User: A phenylalanine sits among the hydrophobic strand residues of this site on Streptomyces DNA topoisomerase IV subunit A. How does my 69-residue minibinder meet it?

Target, possibly a single domain: MEVITLKDGDRIVGAIELSTGEEDLVFITDDAQLLRYQASQVRPQGRAAGGMAGIKLTDGAKVISFTAVDPAADAVVFTVAGSRGTLDDSVQTTAKLTPFDQYPRKGRATGGVRCQRFLKGEDCLSIAWAGPVPARAAQKNGTPAELPEMDPRRDGSGVSLAKTVAVVAGPV

Starting binder: MRRRLVALADGRIAPLVPLPPPERRIIRDPTGRDPGAPTETVVWAWDAPDGYLVLDPDGRLRFVPRPRR

Structure prediction before any mutation:
Amino acid sequence: MEVITLKDGDRIVGAIELSTGEEDLVFITDDAQLLRYQASQVRPQGRAAGGMAGIKLTDGAKVISFTAVDPAADAVVFTVAGSRGTLDDSVQTTAKLTPFDQYPRKGRATGGVRCQRFLKGEDCLSIAWAGPVPARAAQKNGTPAELPEMDPRRDGSGVSLAKTVAVVAGPV
Amino acid sequence: MRRRLVALADGRIAPLVPLPPPERRIIRDPTGRDPGAPTETVVWAWDAPDGYLVLDPDGRLRFVPRPRR
Repeated sequence: MEVITLKDGDRIVGAIELSTGEEDLVFITDDAQLLRYQASQVRPQGRAAGGMAGIKLTDGAKVISFTAVDPAADAVVFTVAGSRGTLDDSVQTTAKLTPFDQYPRKGRATGGVRCQRFLKGEDCLSIAWAGPVPARAAQKNGTPAELPEMDPRRDGSGVSLAKTVAVVAGPV
Repeated sequence: MRRRLVALADGRIAPLVPLPPPERRIIRDPTGRDPGAPTETVVWAWDAPDGYLVLDPDGRLRFVPRPRR
């Protein structure tokens, strides 16, 4: 029995399995909003429905990352900003690595807080991830992409990105 | 049983309850024409617009994106 009824145009951006049930859920949007809140704010039982509000989006924004983070873990947020491309590719320009504890918990279905300030010419995040250290980034061909130095500022601008990032993951 | 959650690009989330006791299934490229389809052994796979939601034999839930074209 399926829990979610999907319609044309619906996109799954993430799926998680909680280990303890005490994790924080983390949403990151393409307009650089981050929302975290305890998983206990989502009712454990559901009906076959269209789901519930997870994050309040600004007009035109979409979720690009959904992870679960143990609030006791040493965790980071990794984001890559750039500009929308003409095809499915975005042009990546800067990246930021931020301690997860810089971001406050808020209520479910509220707006997020800014997690990276866009420089002139940047209009989106193309990569976002929150999870336990170490973050690992890779290029399209699977070779490692270098991470920026940790930036303790919640919503600073990123630093120049040497390699295009195709994927980011945590330790396992 | 651990809780499973999915998120959509429009900001919705839902809990994912287990299906009835699963029969073990081998999911290969189900269409033969979808290069993004899972080719490994999984317990369940749900076809979604942008990829597959896959339950691994070890009980982990993951999303396998379909290549854009």

Reply: That is target F66, and binder L5, A7 and I13 gather against it. The binder's first strand pairs its backbone with target V13, G14 and I16, and its second with target M52, G54 and I55. Salt bridges join binder R4, R12 and D50 to target E17, D10 and R11, respectively.

These structures and all effects on binding are a model's predictions, not measurements. Each round changes the baseline, the best binder so far, and is judged against it.

User: Does V6A lose or gain affinity relative to the baseline?

Reply: Neither, by prediction, so V6 stays. This first-strand valine rests against target I4 and A15, which alanine only brushes. That packing appears to be dispensable.

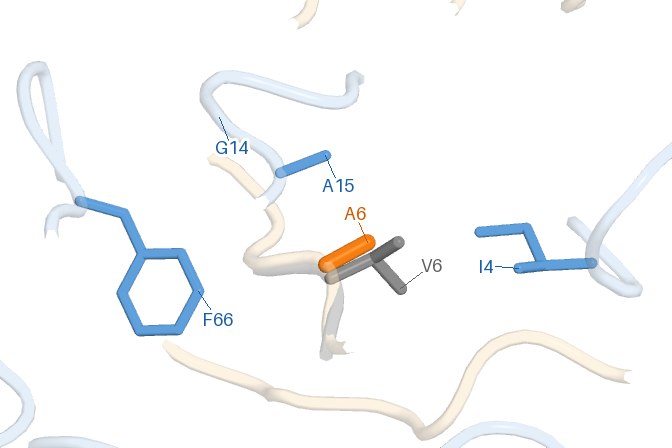
V6A near target I4, G14, A15 and F66, with the old side chain gray, the new one orange and target residues blue. Throughout, dashed lines are the polar contacts of just the one model drawn; the text follows the consensus of the predictions, so the two can differ.

User: Before I order L8A, does it hurt binding?

Reply: Yes, predicted binding suffers, and L8 stays. From the first strand, leucine lies against target R11 and I12. The alanine variant cannot be placed reliably, so the need for a larger hydrophobic side chain here is an inference.

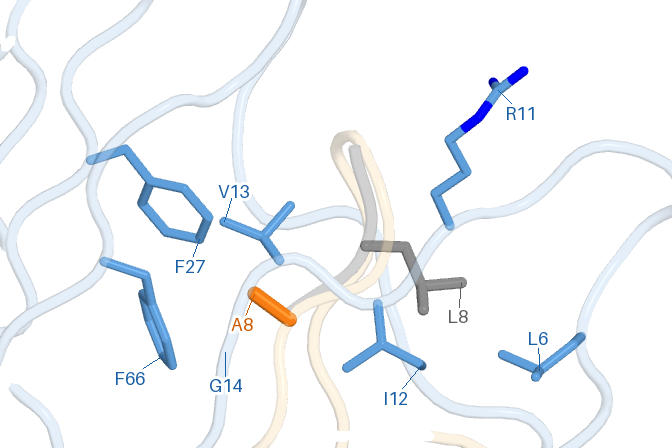
L8A among target L6, R11, I12 and F66.

User: Evaluate the effect of R4E, L19M and D50T together.

Reply: Predicted affinity decreases, and none is kept. In the baseline, strand residue R4 pairs with target E17, while loop residues L19 and D50 meet target M1 and R11. The variant's pose is uncertain. Reversing one charge and removing another could cost both salt bridges, but no change is tested alone.

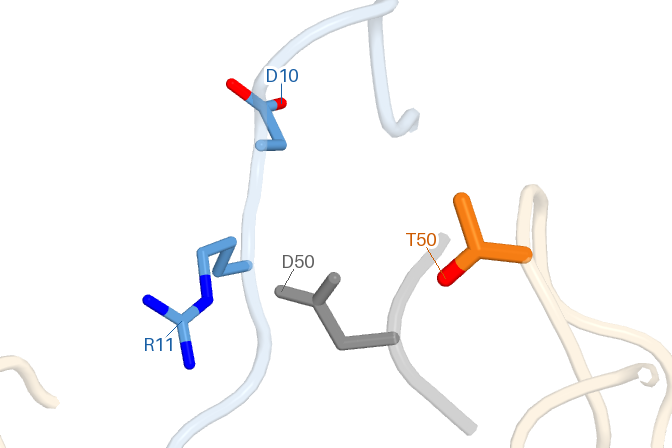
D50T beside target D10 and R11, with the variant laid onto the earlier pose.

User: Is R12N with A48L worth pursuing?

Reply: No, it is predicted to bind far worse. R12, on the second strand, forms a salt bridge with target D10, bonds to the backbone of target G50 and leans on target M52. A48, on the fourth, touches target I12. No dependable pose emerges. Short, neutral asparagine probably cannot replace arginine, though the leucine may share the blame.

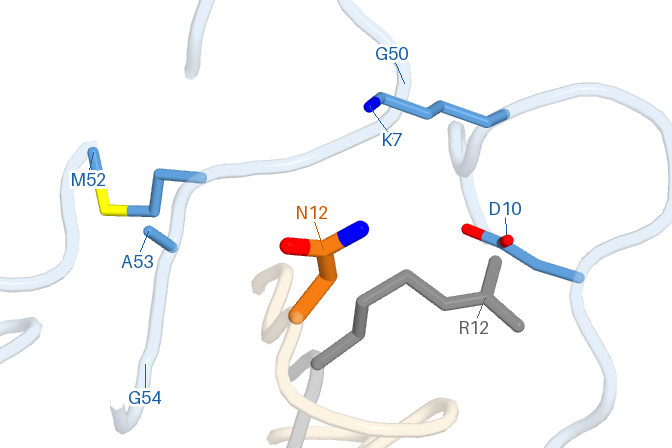
R12N near target D10, G50 and M52.

User: Thinking about A9F plus I13V. Worth it?

Reply: Probably not; binding is predicted to fall sharply. Loop residue A9 makes backbone hydrogen bonds with target R11 and V63, and strand residue I13 nestles among target F27, V42, M52 and F66. Without a trustworthy new pose, I can only suggest that phenylalanine crowds the loop, valine underfills the hydrophobic patch, or both.

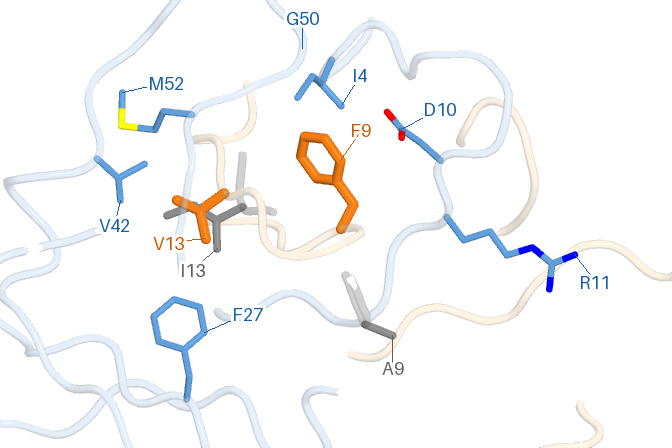
I13V and A9F with target R11, F27, V42 and M52.

User: Do R3L, V6L and L61W together lose or gain affinity?

Reply: Neither gain nor loss is predicted, so the baseline stands. In the opening loop, L3 gives up arginine's hydrogen bonds to target A39 and V42, but keeps the backbone pairing with target L18 and touches target P44. Binder L6 adds contact with target I12, while sixth-strand W61 leaves target A15 and grazes target E17. These effects may be small or may cancel.

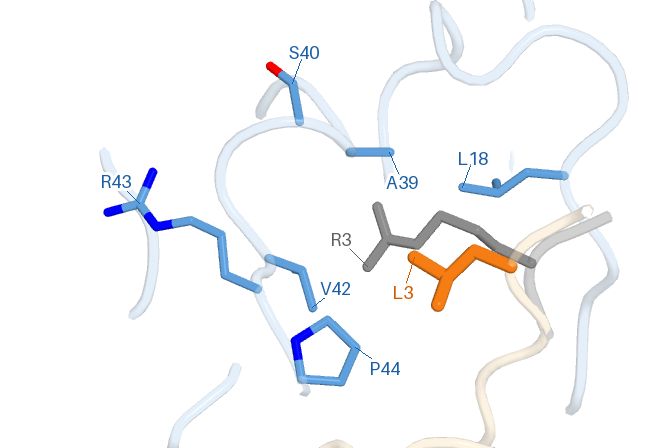
R3L near target L18, A39, V42 and P44.

User: Before D10L with F63A goes on the order sheet, does it hurt binding?

Reply: Yes, modelled binding weakens, and both are dropped. Binder D10, in a loop, sits near the like charge of target D10. Leucine removes that repulsion and meets target L6 and I12, but the binder adopts a different pose. Sixth-strand position 63 still touches target I12 as alanine. Either the altered loop or the missing ring could be responsible.

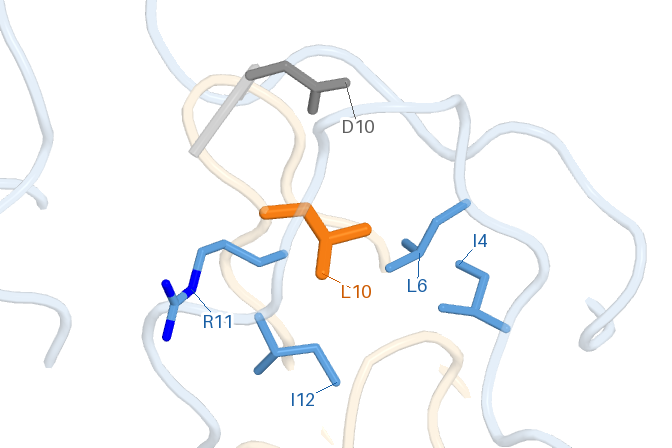
D10L near target L6, R11 and I12, with the old binder laid onto the new pose.

User: Evaluate the effect of L53Y on affinity.

Reply: No discernible effect is predicted, so L53 stays. This fifth-strand leucine only skims target A15, and tyrosine finds no lasting partner, which suggests a peripheral position.

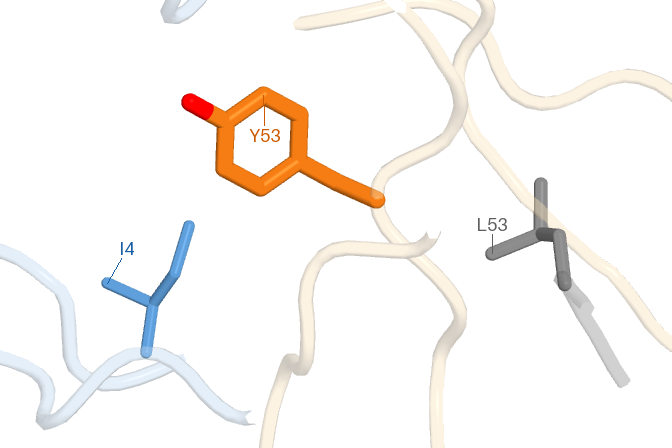
L53Y and target I4, with the old binder laid onto the new pose.

User: Is the variant with V17L, T31V and D58R worth pursuing?

Reply: Yes, it is predicted to bind better and becomes the baseline. All three sit in loops. L17 keeps valine's contact with target V3, adds a backbone hydrogen bond to it and reaches target I4. Positions 31 and 58 previously had no stable partners. Now V31 lies against target R136, V167 and A169, a largely nonpolar patch that should suit valine, and R58 bonds to the backbone of target V172. This round cannot divide the credit.

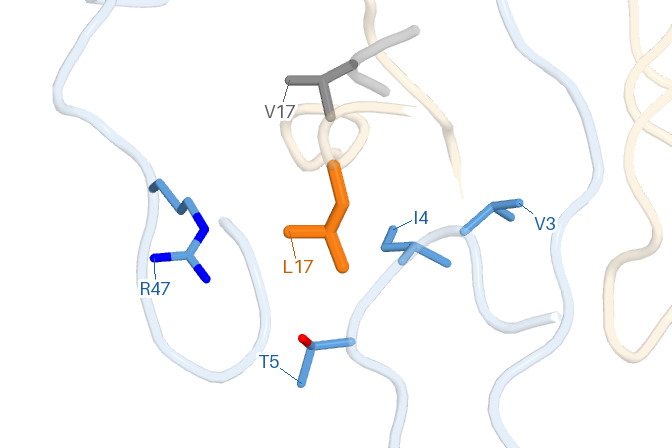
V17L near target V3 and I4, with the old binder laid onto the new pose.

User: Thinking about P15E and L55R. Worth it?

Reply: Probably, yes. A gain in binding is predicted, and both carry forward. On the fifth strand, L55 has no regular contact, whereas arginine forms a salt bridge with target E17. Second-strand position 15 touches the target only lightly either way, with glutamate near the target's R43 to G46 loop. The new charge pair is a plausible cause, though it is not isolated.

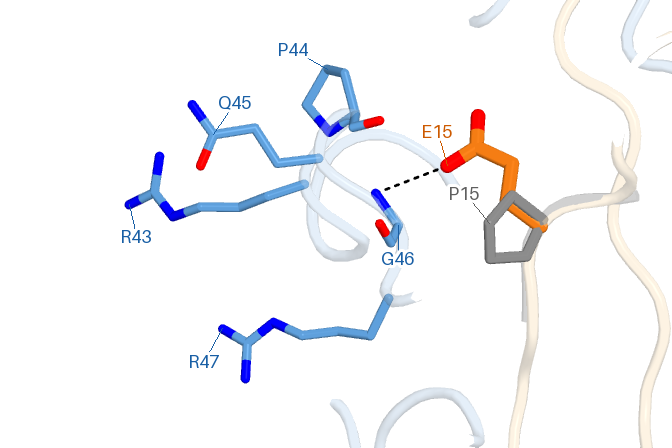
P15E beside target R43, P44, Q45, G46 and R47.

User: Could you tell me whether A48I loses or gains affinity?

Reply: It gains predicted affinity and joins the baseline. Alanine grazes target I12, and isoleucine grazes target V3 as well, which hardly explains the result. The benefit may be indirect: binder R2 gains a salt bridge with target E17, and binder V6 and P49 gain packing with target I12 and I4, although some other contacts disappear.

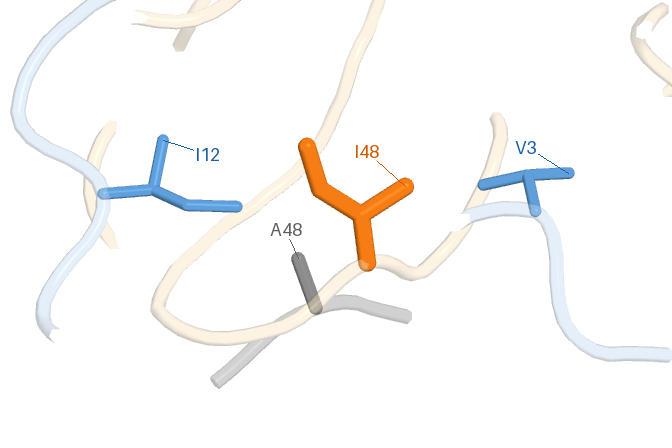
A48I with target V3 and I12.

User: Before I order V6Y, R12Y and E15N together, do they hurt binding?

Reply: Yes, predicted binding suffers badly, so the baseline holds. The pose shifts: Y6 leaves valine's partners, target I12 and A15, and pairs with the backbone of target I16, while binder R4 replaces R3 opposite target L18. The first strand seems to slip by one residue. Y12 also loses the salt bridge to target D10, and N15 trades a hydrogen bond to target Q45 for contact with target V42 and P44.

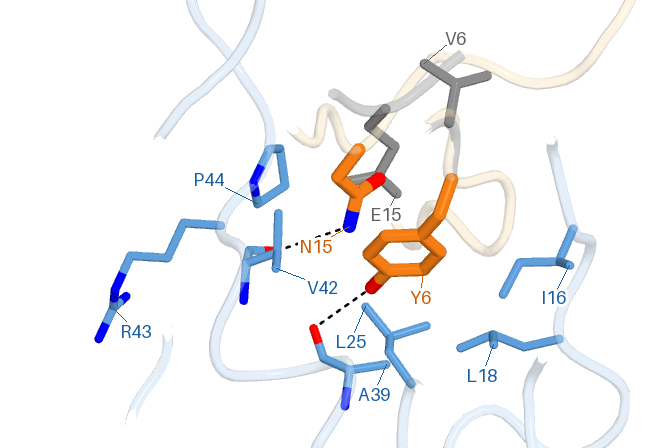
V6Y and E15N near target I16, L18, V42 and P44, with the old binder laid onto the new pose.

User: Evaluate R4K combined with G11L.

Reply: Computed affinity decreases greatly, and neither is kept. K4 loses arginine's salt bridge with target E17 and pairs with target L18 in a similarly shifted pose. On the second strand, L11 retains glycine's backbone bonds to target G54 and I55 and adds contact with target L57. Making room for that side chain may displace the first strand, but the lysine could contribute.

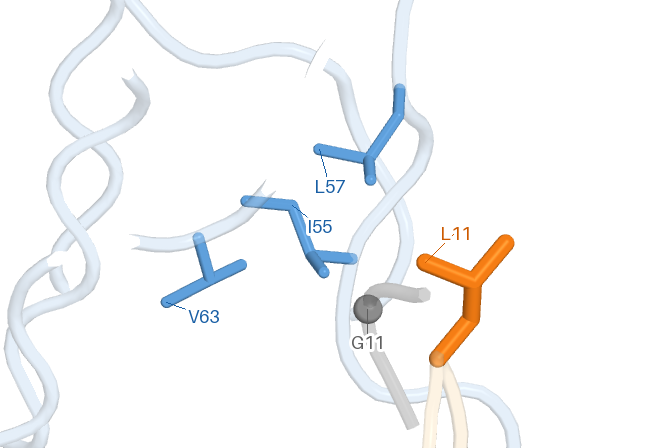
G11L beside target I55, L57 and V63.

User: Is D10E with L16I worth pursuing?

Reply: No, it is expected to bind far worse. Binder E10 adds hydrogen bonding to target R11 but remains near the negative charge of target D10. Loop position 16 moves from target I4 to target V3. Binder R4 again takes over R3's backbone pairing, and R2 loses its salt bridge, so even conservative changes seem able to disturb the strand's alignment.

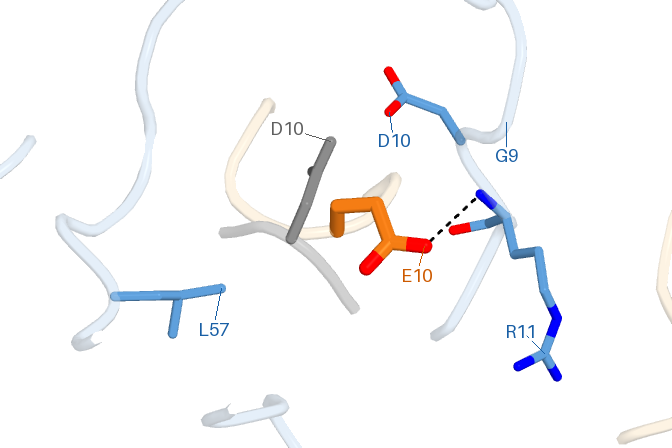
D10E near target G9, D10, R11 and L57.

User: Thinking about A9L alone. Worth it?

Reply: Probably not; a large fall in binding is predicted. Leucine finds target L6 and I12, but alanine's backbone bonds to target R11 and V63 vanish and the pose shifts. This loop apparently needs a small residue to sit close, which also fits the round containing A9F.

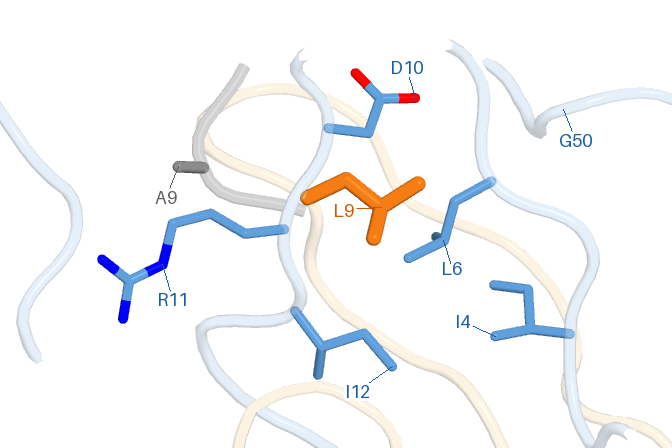
A9L near target L6, R11 and I12, with the old binder laid onto the new pose.

User: Does combining E15P, V31T and I48A lose or gain affinity?

Reply: It loses predicted affinity, so these returns to starting residues are dropped. P15 lacks glutamate's hydrogen bond to target Q45. T31 still bonds to target R136 but no longer packs against it, and A48 loses a light touch on target V3. The loss agrees with the earlier gains without showing each change's share.

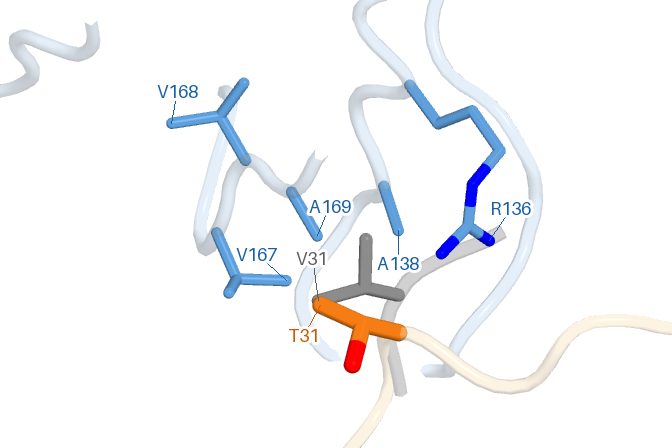
V31T beside target R136, V167 and A169.

User: Before I order I13L, does it hurt binding?

Reply: No, it is predicted to be essentially neutral, and I13 stays. Leucine keeps the contacts with target F27, V42, G54 and F66, and the backbone bond to target M52, though it stops packing against that methionine. The patch seems to accept either shape at this size.

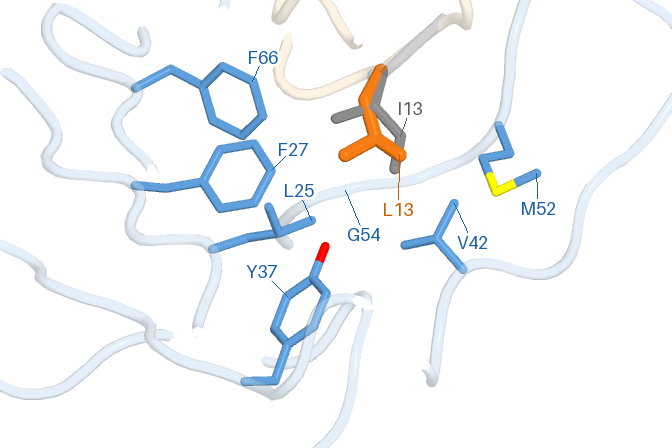
I13L among target F27, V42, M52 and F66.

User: Which design comes out best overall?

Reply: The one carrying P15E, V17L, T31V, A48I, L55R and D58R. It is predicted to bind far better than the start, with a confidently modelled interface.

Final binder: MRRRLVALADGRIAELLPLPPPERRIIRDPVGRDPGAPTETVVWAWDIPDGYLVRDPRGRLRFVPRPRR

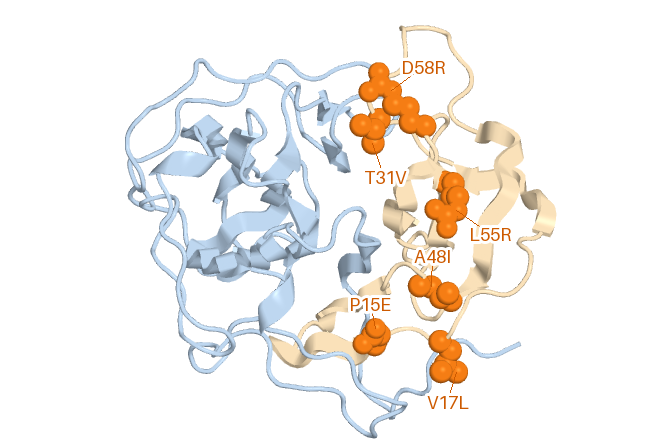
The final complex, with the target pale blue, the binder pale orange and side chains that differ from the start as orange spheres.

User: What does this target want from a binder?

Reply: The predictions favor two strands paired with the target's backbone in a particular alignment, held through binder R3, L5, A7, A9, G11 and I13. Binder L5, A7 and either isoleucine or leucine at 13 cover the hydrophobic patch around target F66. Position 8 prefers leucine to alanine, while position 9 does best staying small.

Around that core, they favor arginines at binder positions 2, 4 and 55 facing target E17, and at 12 facing target D10. Isoleucine at 48 improves predicted binding on its own. Hydrophobic L17 and V31 and charged E15, R55 and R58 extend the interface, but are supported only in combination. Binder positions 3, 53 and 61 tolerate the replacements tried, and position 6 accepts alanine or leucine.

The predictions argue against bulk at binder position 9 and, less certainly because the changes come in groups, against enlarging G11, replacing binder D10 or giving up the salt bridges. Above all, they disfavor new local contacts that come with the first strand slipping out of alignment.